Target, UPF0235 protein Metev_0115 from Methanosarcinaceae: MSLEDAVRKSDNLVVIDISVTPNSKTINVPDNYNQWRNRIEVKLTQKAESGKANNQLIENFSEFFGVNKSSIKITSGEKSSQKSVSVKGLSYDDAVSILKSGLNDLNDL

Starting antibody Fv, each chain numbered sequentially: VH: QVQLVQSGSELKKPGASVKVSCKASGYDFTTYYLHWVRQAPGQGLEWMGWIQPILGRPTYADDFKGRFVFSLDTSVSTAYLQISSLKAEDTAVYYCARSSIKYRLIAYWGQGTLVTVSS VL: DIVMTQSPLSLPVTPGEPASISCKSSQSRNEYFYDDNNLAWYLQKPGQSPQLLIYWASKRKSGVPDRFSGSGSGTDFTLKISRVEAEDVGVYYCKQSYFGLAFGQGTKLEIK

The predicted pose of the binder on its target:
Amino acid sequence: MSLEDAVRKSDNLVVIDISVTPNSKTINVPDNYNQWRNRIEVKLTQKAESGKANNQLIENFSEFFGVNKSSIKITSGEKSSQKSVSVKGLSYDDAVSILKSGLNDLNDL
Amino acid sequence: QVQLVQSGSELKKPGASVKVSCKASGYDFTTYYLHWVRQAPGQGLEWMGWIQPILGRPTYADDFKGRFVFSLDTSVSTAYLQISSLKAEDTAVYYCARSSIKYRLIAYWGQGTLVTVSS
Amino acid sequence: DIVMTQSPLSLPVTPGEPASISCKSSQSRNEYFYDDNNLAWYLQKPGQSPQLLIYWASKRKSGVPDRFSGSGSGTDFTLKISRVEAEDVGVYYCKQSYFGLAFGQGTKLEIK
Repeated sequence: MSLEDAVRKSDNLVVIDISVTPNSKTINVPDNYNQWRNRIEVKLTQKAESGKANNQLIENFSEFFGVNKSSIKITSGEKSSQKSVSVKGLSYDDAVSILKSGLNDLNDL
Repeated sequence: QVQLVQSGSELKKPGASVKVSCKASGYDFTTYYLHWVRQAPGQGLEWMGWIQPILGRPTYADDFKGRFVFSLDTSVSTAYLQISSLKAEDTAVYYCARSSIKYRLIAYWGQGTLVTVSS
Repeated sequence: DIVMTQSPLSLPVTPGEPASISCKSSQSRNEYFYDDNNLAWYLQKPGQSPQLLIYWASKRKSGVPDRFSGSGSGTDFTLKISRVEAEDVGVYYCKQSYFGLAFGQGTKLEIK
């Protein structure tokens, strides 16, 4: 399994399978690719149970992809650590390229 | 090696326009954010905003919403800053800079372009 | 708006002595906490573009001498130079990049 397999094209949007770790010390969006679960790992600082983590997730993906928050929706697993997120206004190839770049972000250092 | 090479200095009159170019090389131009940073003479660094290259979508800092326009030409790996209705207070060095996407760490800067606006 | 406030703004130092620069953020952003991953320090030497020194509040960029150290968390951050050298002259900026970017005003380090 590779990162490409965690992203799907569906009609006019892409769907990204993620695994969320809430209540972390830092925000990491994206944090890693988990080949065993076939999911993009994400760390958030907000708690899972208040909807605050879901809002933080949407805001950080909006910033990361450079799309409006209204283009981001949690399409499954809203109350689960294993979620799917849809993004309007991105092609499959663009979404994969941006995710790969974000996971290699430390190359400048 | 990553390089950002900017166009040369400009001398303009108030009311004119200027377009500063920033040509990128040594990396995939579309996978990093490109920022513009202003430095007026003797002053500190001011972040003007960034442009997301895959979608061509600019984001401007509040003080730079209006007369400042960011654009790209991905066919020549070049970013542009256009300033219209130039004022004397626009006199500054303008830097382009590349950041990582996630942490927005700016490790590569252009050499700067001096724009002088005087009557 | 996030405001990054540096002190002092001017820092004359005798060579070989330590230097310390403070950076504080305003916390004016709606409900997002400050994250050490979003704090960096830059040096602009005379006539040069800025260069990255410290990232994630405390990590030195490759090639930066170990006399430079960063510390702090939350809203209060410090850059220290254990023994100032002539090559350290320039203007130091802190930068926070949570939801946009903001630079501090700069601290001009000079040899007296």

All structures and effects on binding were computational predictions, not measurements.

## Variant 1

The mutations were heavy-chain S100Q+I101A+Y108P. S100 and the I101 backbone had hydrogen-bonded to target D105, I101 had rested against target F64, and Y108 had grazed target D108. The variant ranked worse, so the starting design remained the baseline. No reliable pose emerged to explain why.

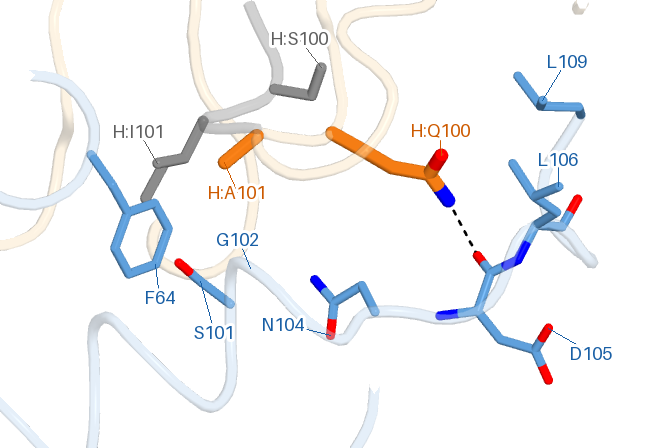
Heavy-chain S100Q+I101A near target F64 and D105, with old side chains gray, new ones orange and target residues blue. Dashes in these pictures mark polar contacts in a single prediction; the text follows the consensus of the predictions, so the two can differ.

## Variant 2

Heavy-chain K102N+L105Y replaced a lysine touching target V29, P30 and D105 and a leucine touching target L109. The modelled interface deteriorated sharply. The complex could not be placed confidently; possibly the shorter asparagine missed lysine's hydrogen bond to the target P30 backbone.

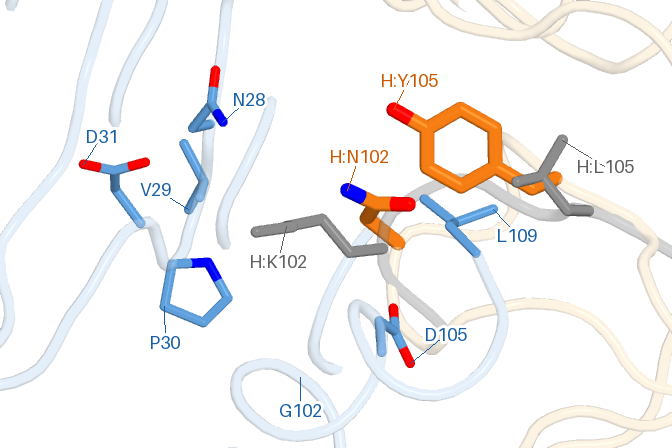
Heavy-chain K102N+L105Y near target P30, D105 and L109.

## Variant 3

Before heavy-chain Q52R+S100T+I101P, Q52 had only brushed target F65, G66 and I98, while the other two held target D105 and F64. The variant came out ahead in the prediction and became the baseline.

R52 hydrogen-bonded to the target backbone at F64 and F65, T100 retained target D105, and P101 lay against target F64 and S101. Target D108 gained a hydrogen bond from heavy-chain Y32 but lost its salt bridge to heavy-chain R98. Arginine's reach toward backbone carbonyls and proline's stiffening of the loop may both have contributed.

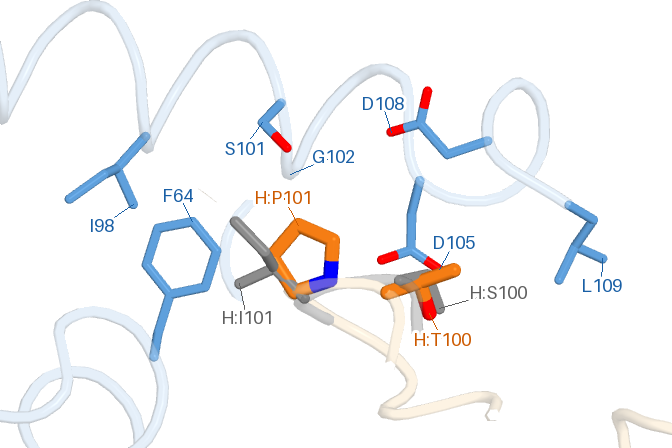
Heavy-chain S100T+I101P near target F64, S101 and D105.

## Variant 4

Light-chain F33G+Y34D removed two rings: F33 had skimmed target T45 and Q46, and Y34 had lacked a consistent partner. The ranking was essentially unchanged, and the baseline stayed. G33 made no lasting contact and D34 grazed target K25, suggesting that neither ring had contributed much here.

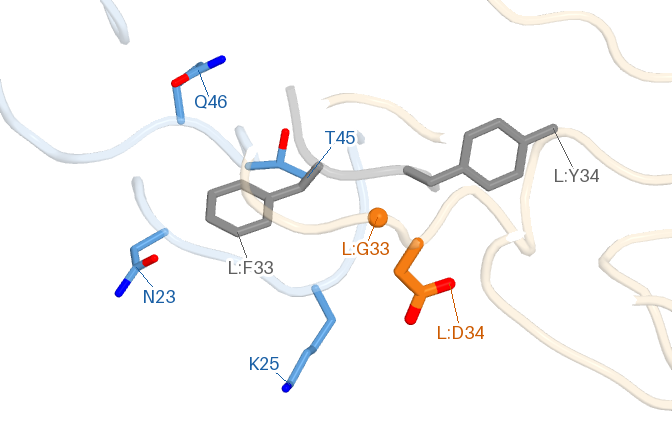
Light-chain F33G+Y34D near target K25, T45 and Q46.

## Variant 5

Next came heavy-chain T31N+R98F+K102G. T31 had lightly touched target S97, I98 and S101; R98 and K102 had hydrogen-bonded to the target backbone at D108 and P30, respectively. Predicted affinity was far lower. No dependable pose was found, perhaps because two long, positively charged donors disappeared together.

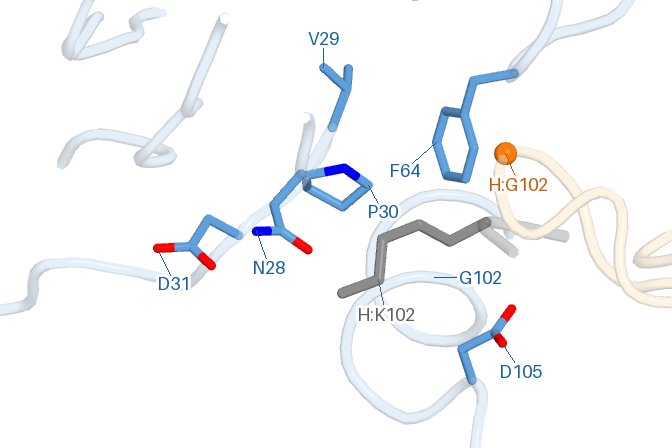
Heavy-chain K102G, overlaid on the baseline pose, near target P30 and D105.

## Variant 6

Heavy-chain Y33F+I54A trimmed a tyrosine hydrogen-bonded to the target backbone at E63, F64 and G66, and an isoleucine touching target D94 and I98. The modelled interface improved, and both mutations were carried forward.

F33 packed against target F64 and G66, A54 still met target D94, and heavy-chain T31 gained a hydrogen bond to target S97. The hydroxyl seemed dispensable, and smaller side chains may have let neighbouring residues settle closer.

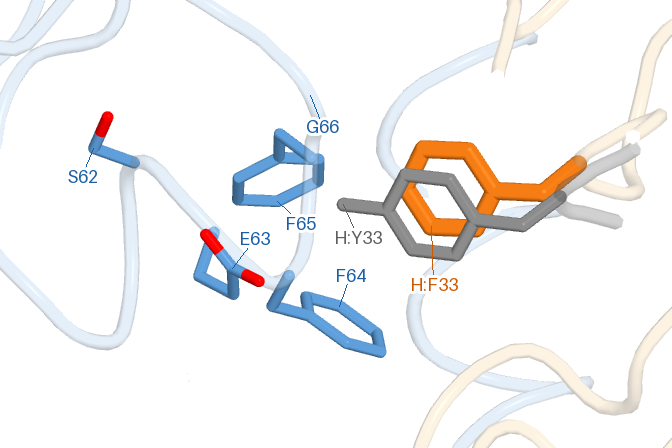
Heavy-chain Y33F near target E63, F64 and G66.

## Variant 7

Heavy-chain Y32K+K102L altered a tyrosine hydrogen-bonded to target D108 and a lysine bonded to target N28, P30 and D105. This variant ranked far worse. Its pose was unresolved, as with both earlier K102 replacements, hinting that the lysine's amino group mattered, although it was never changed alone.

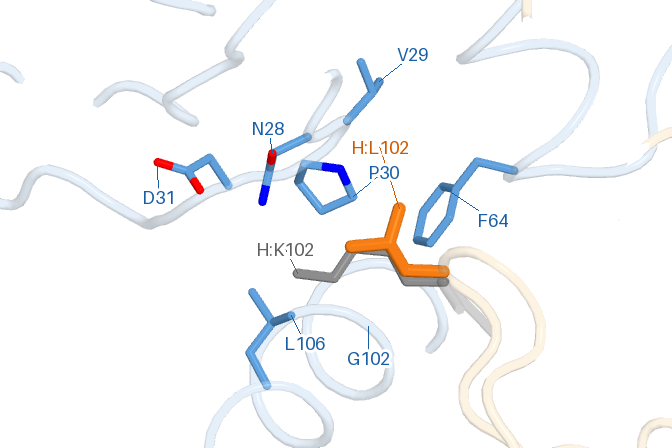
Heavy-chain K102L near target N28, P30 and F64.

## Variant 8

Heavy-chain T30R was paired with light-chain Y34D. T30 had scarcely reached target D94, and Y34 had no stable contact. The predicted effect was positive, making this the baseline.

R30 formed a salt bridge with target D94, while D34 only brushed target I27. Charge pairing offered a plausible explanation, though neither mutation was tested alone.

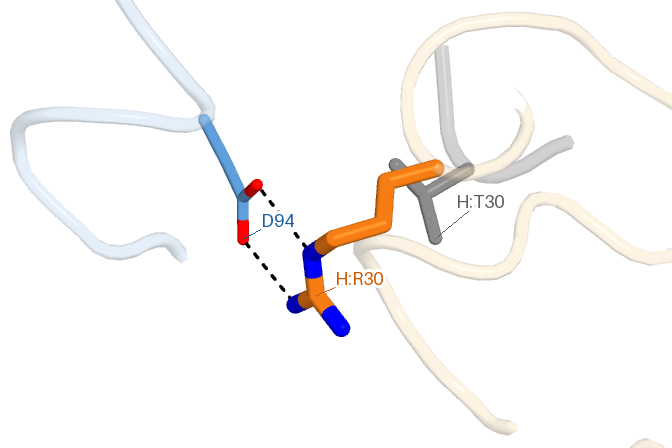
Heavy-chain T30R near target D94.

## Variant 9

Heavy-chain R52K+R57Q accompanied light-chain D34K. R52 had bonded to the target backbone at F64 and F65; R57 had grazed target G66 and N68, and D34 target I27. The variant came out behind in the prediction. K52 merely skimmed target F65, and the other two lost contact. Lysine probably could not reproduce arginine's spread of hydrogen bonds.

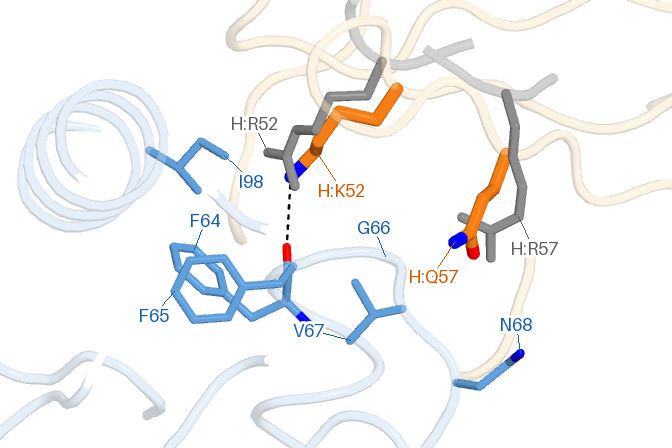
Heavy-chain R52K+R57Q near target F64, F65 and G66.

## Variant 10

Heavy-chain A54P was combined with light-chain D34L+K61M. A54 had packed against target D94, while D34 and K61 had brushed target I27 and L109, respectively. The predicted effect was strongly negative. P54 retained target D94 and M61 met target L109, but heavy-chain L55 lost target G66 and L90. Proline may have distorted that heavy-chain loop.

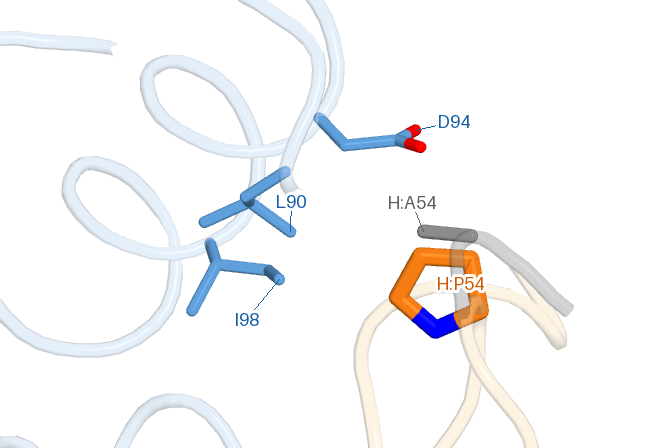
Heavy-chain A54P near target L90, D94 and I98.

## Variant 11

Heavy-chain R52K+L55I changed the arginine bonded to target F64 and F65 and a leucine touching target G66, V67 and L90. Predicted affinity was lower. K52 kept the backbone bond to target F64 but not F65, and I55 missed target L90. Even conservative swaps apparently disturbed this fit.

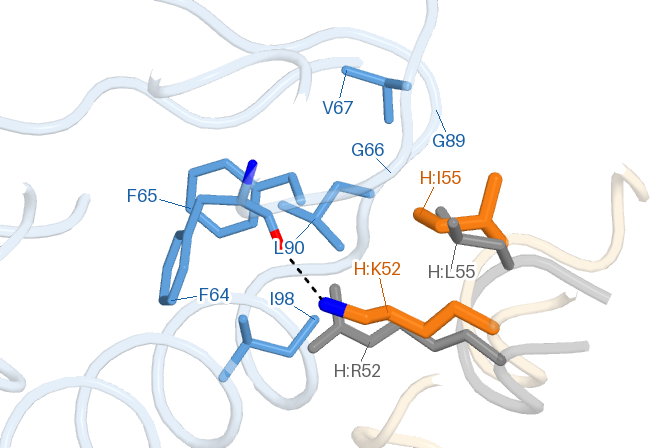
Heavy-chain R52K+L55I near target F64, F65 and L90.

## Variant 12

Heavy-chain T31V came with light-chain R29L. T31 had rested on target S97 and I98; R29 had no regular partner. The variant ranked worse. V31 packed similarly and L29 remained unengaged, so their own contacts did not explain the result. Elsewhere, hydrogen bonds to target N28 and Q46 disappeared.

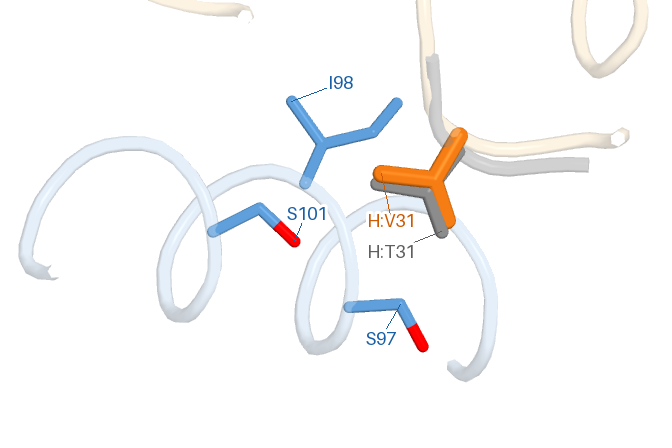
Heavy-chain T31V near target S97, I98 and S101.

## Variant 13

Heavy-chain P101Y joined light-chain R29Y+E31N. P101 had touched target S101 and D105, R29 had been unengaged, and E31 had made a salt bridge with target K52 and a backbone bond to target Q46. The modelled interface deteriorated greatly.

Y101 reached target F64, F65 and I98, but heavy-chain T31 and R52 lost target I98. Y29 found no partner, and N31 only grazed target I27. Crowding by the ring, the missing salt bridge, or both may have been responsible.

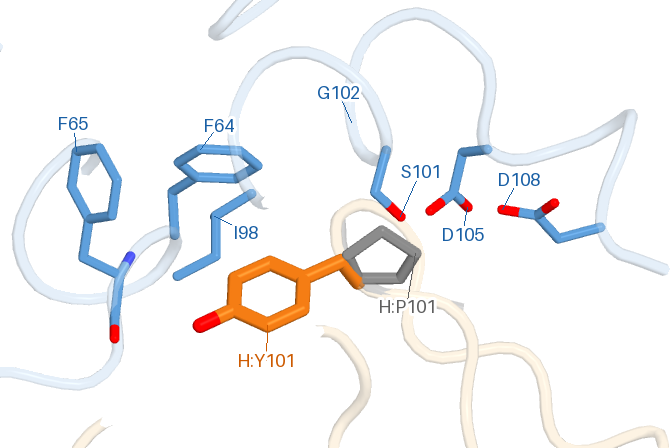
Heavy-chain P101Y near target F64, I98 and D105.

## Variant 14

The mutations were heavy-chain Y103F and light-chain F99Y. Y103 had hydrogen-bonded to target N28 and D105; F99 had skimmed target E63. Predicted affinity was about level, and the baseline stood. F103 kept target D105 but lost N28, while Y99 bonded to target E59 and E63. The changes may have offset each other.

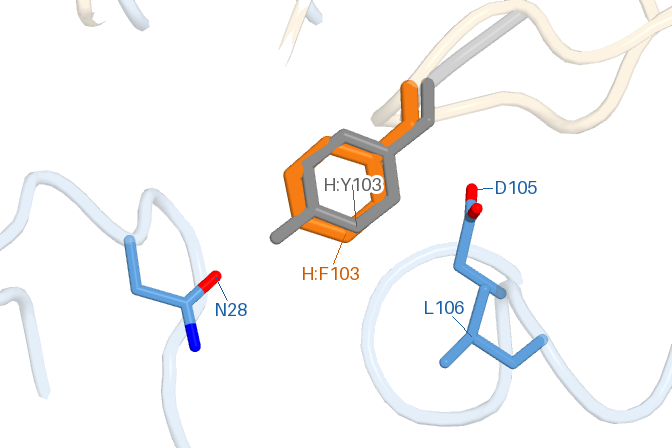
Heavy-chain Y103F near target N28, D105 and L106.

## Variant 15

Heavy-chain T31E+R104E replaced a threonine lying against target S97 and I98 and an arginine salt-bridged to target E63. The variant came out far behind in the prediction. It had no trustworthy pose; repulsion between the new glutamates and this acidic surface was a likely cause.

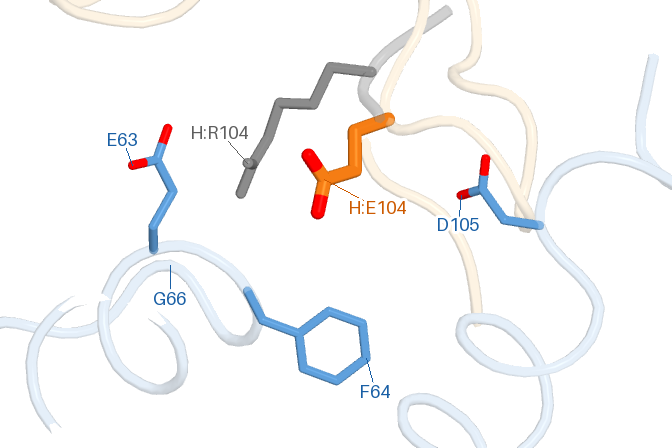
Heavy-chain R104E, overlaid on the baseline pose, near target E63 and F64.

## Variant 16

Heavy-chain Y32G+F33Q+Y108I exchanged three aromatics. Y32 had contacted target S101 and D108, F33 target G66, and Y108, faintly, target D108 and L109. Predicted affinity was much lower. None of the replacements held a contact, suggesting that the rings had supplied useful packing surface.

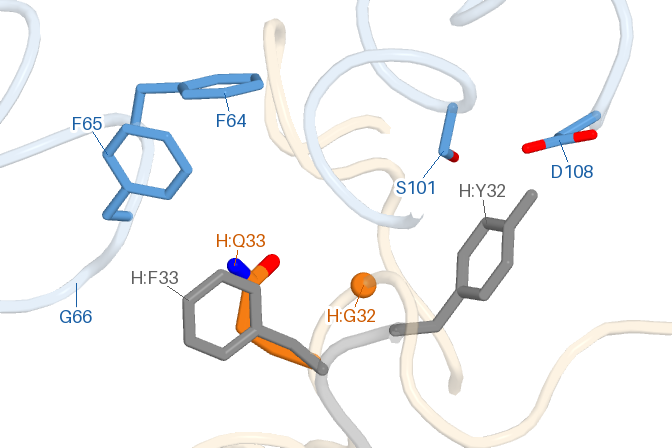
Heavy-chain Y32G+F33Q near target G66, S101 and D108.

## Variant 17

Heavy-chain Y32D was tried with light-chain R29Q+Y32R. Heavy-chain Y32 had touched target S101 and D108. Light-chain Y32 had spanned target Q46, K52, N55, Q56 and E59, while R29 lacked a partner. The predicted effect was negative.

Heavy-chain D32 hydrogen-bonded to target S101, and light-chain Q29 stayed unengaged. Light-chain R32 formed a salt bridge with target E59 but approached the like-charged target K69. The new polar contacts probably could not replace broad aromatic packing.

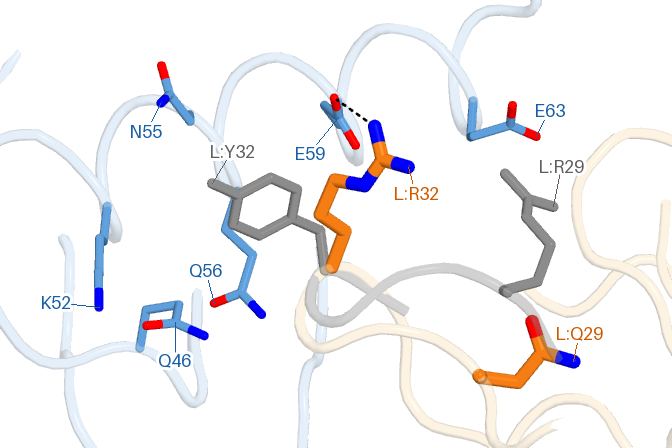
Light-chain R29Q+Y32R near target K52, Q56 and E59.

## Final design

Variant 8 was the best design, ranking far better than the start, with a confidently predicted interface. It carried heavy-chain T30R+Y33F+Q52R+I54A+S100T+I101P and light-chain Y34D.

Final sequence: VH: QVQLVQSGSELKKPGASVKVSCKASGYDFRTYFLHWVRQAPGQGLEWMGWIRPALGRPTYADDFKGRFVFSLDTSVSTAYLQISSLKAEDTAVYYCARSTPKYRLIAYWGQGTLVTVSS VL: DIVMTQSPLSLPVTPGEPASISCKSSQSRNEYFDDDNNLAWYLQKPGQSPQLLIYWASKRKSGVPDRFSGSGSGTDFTLKISRVEAEDVGVYYCKQSYFGLAFGQGTKLEIK

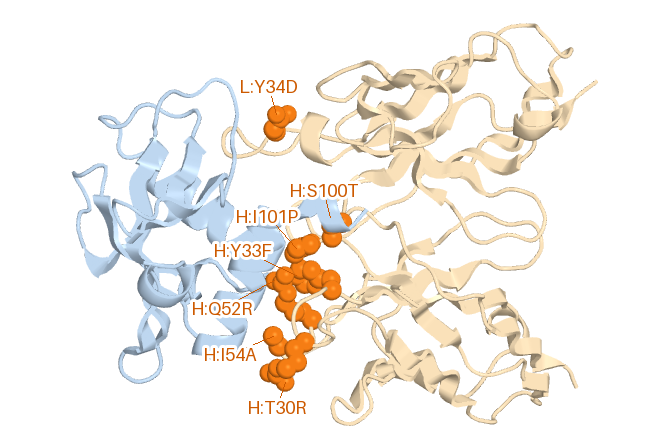
The final complex, with the target pale blue, the binder pale orange and mutated side chains as orange spheres.

## What the predictions favored

Because mutations always came in groups, these preferences were inferences. On the heavy chain, the predictions favored arginines at 30 and 104 facing target D94 and E63, and long hydrogen-bond donors reaching the target backbone: R52 to target F64 and F65, and K102 to target P30. Compact T100 and P101 suited the helix around target D105, while small A54 and hydrophobic L55 fitted beside target D94 and L90.

Aromatics at heavy-chain 32 and 33 and light-chain 32 supplied packing, and acidic light-chain E31 complemented target K52. Tyrosine hydroxyls appeared optional at heavy-chain 33 and 103.

The predictions disfavored variants that replaced heavy-chain K102, shortened R52 to lysine, reversed the charge of R104, put proline at 54 or a bulky ring at 101, or stripped well-packed aromatics from either chain.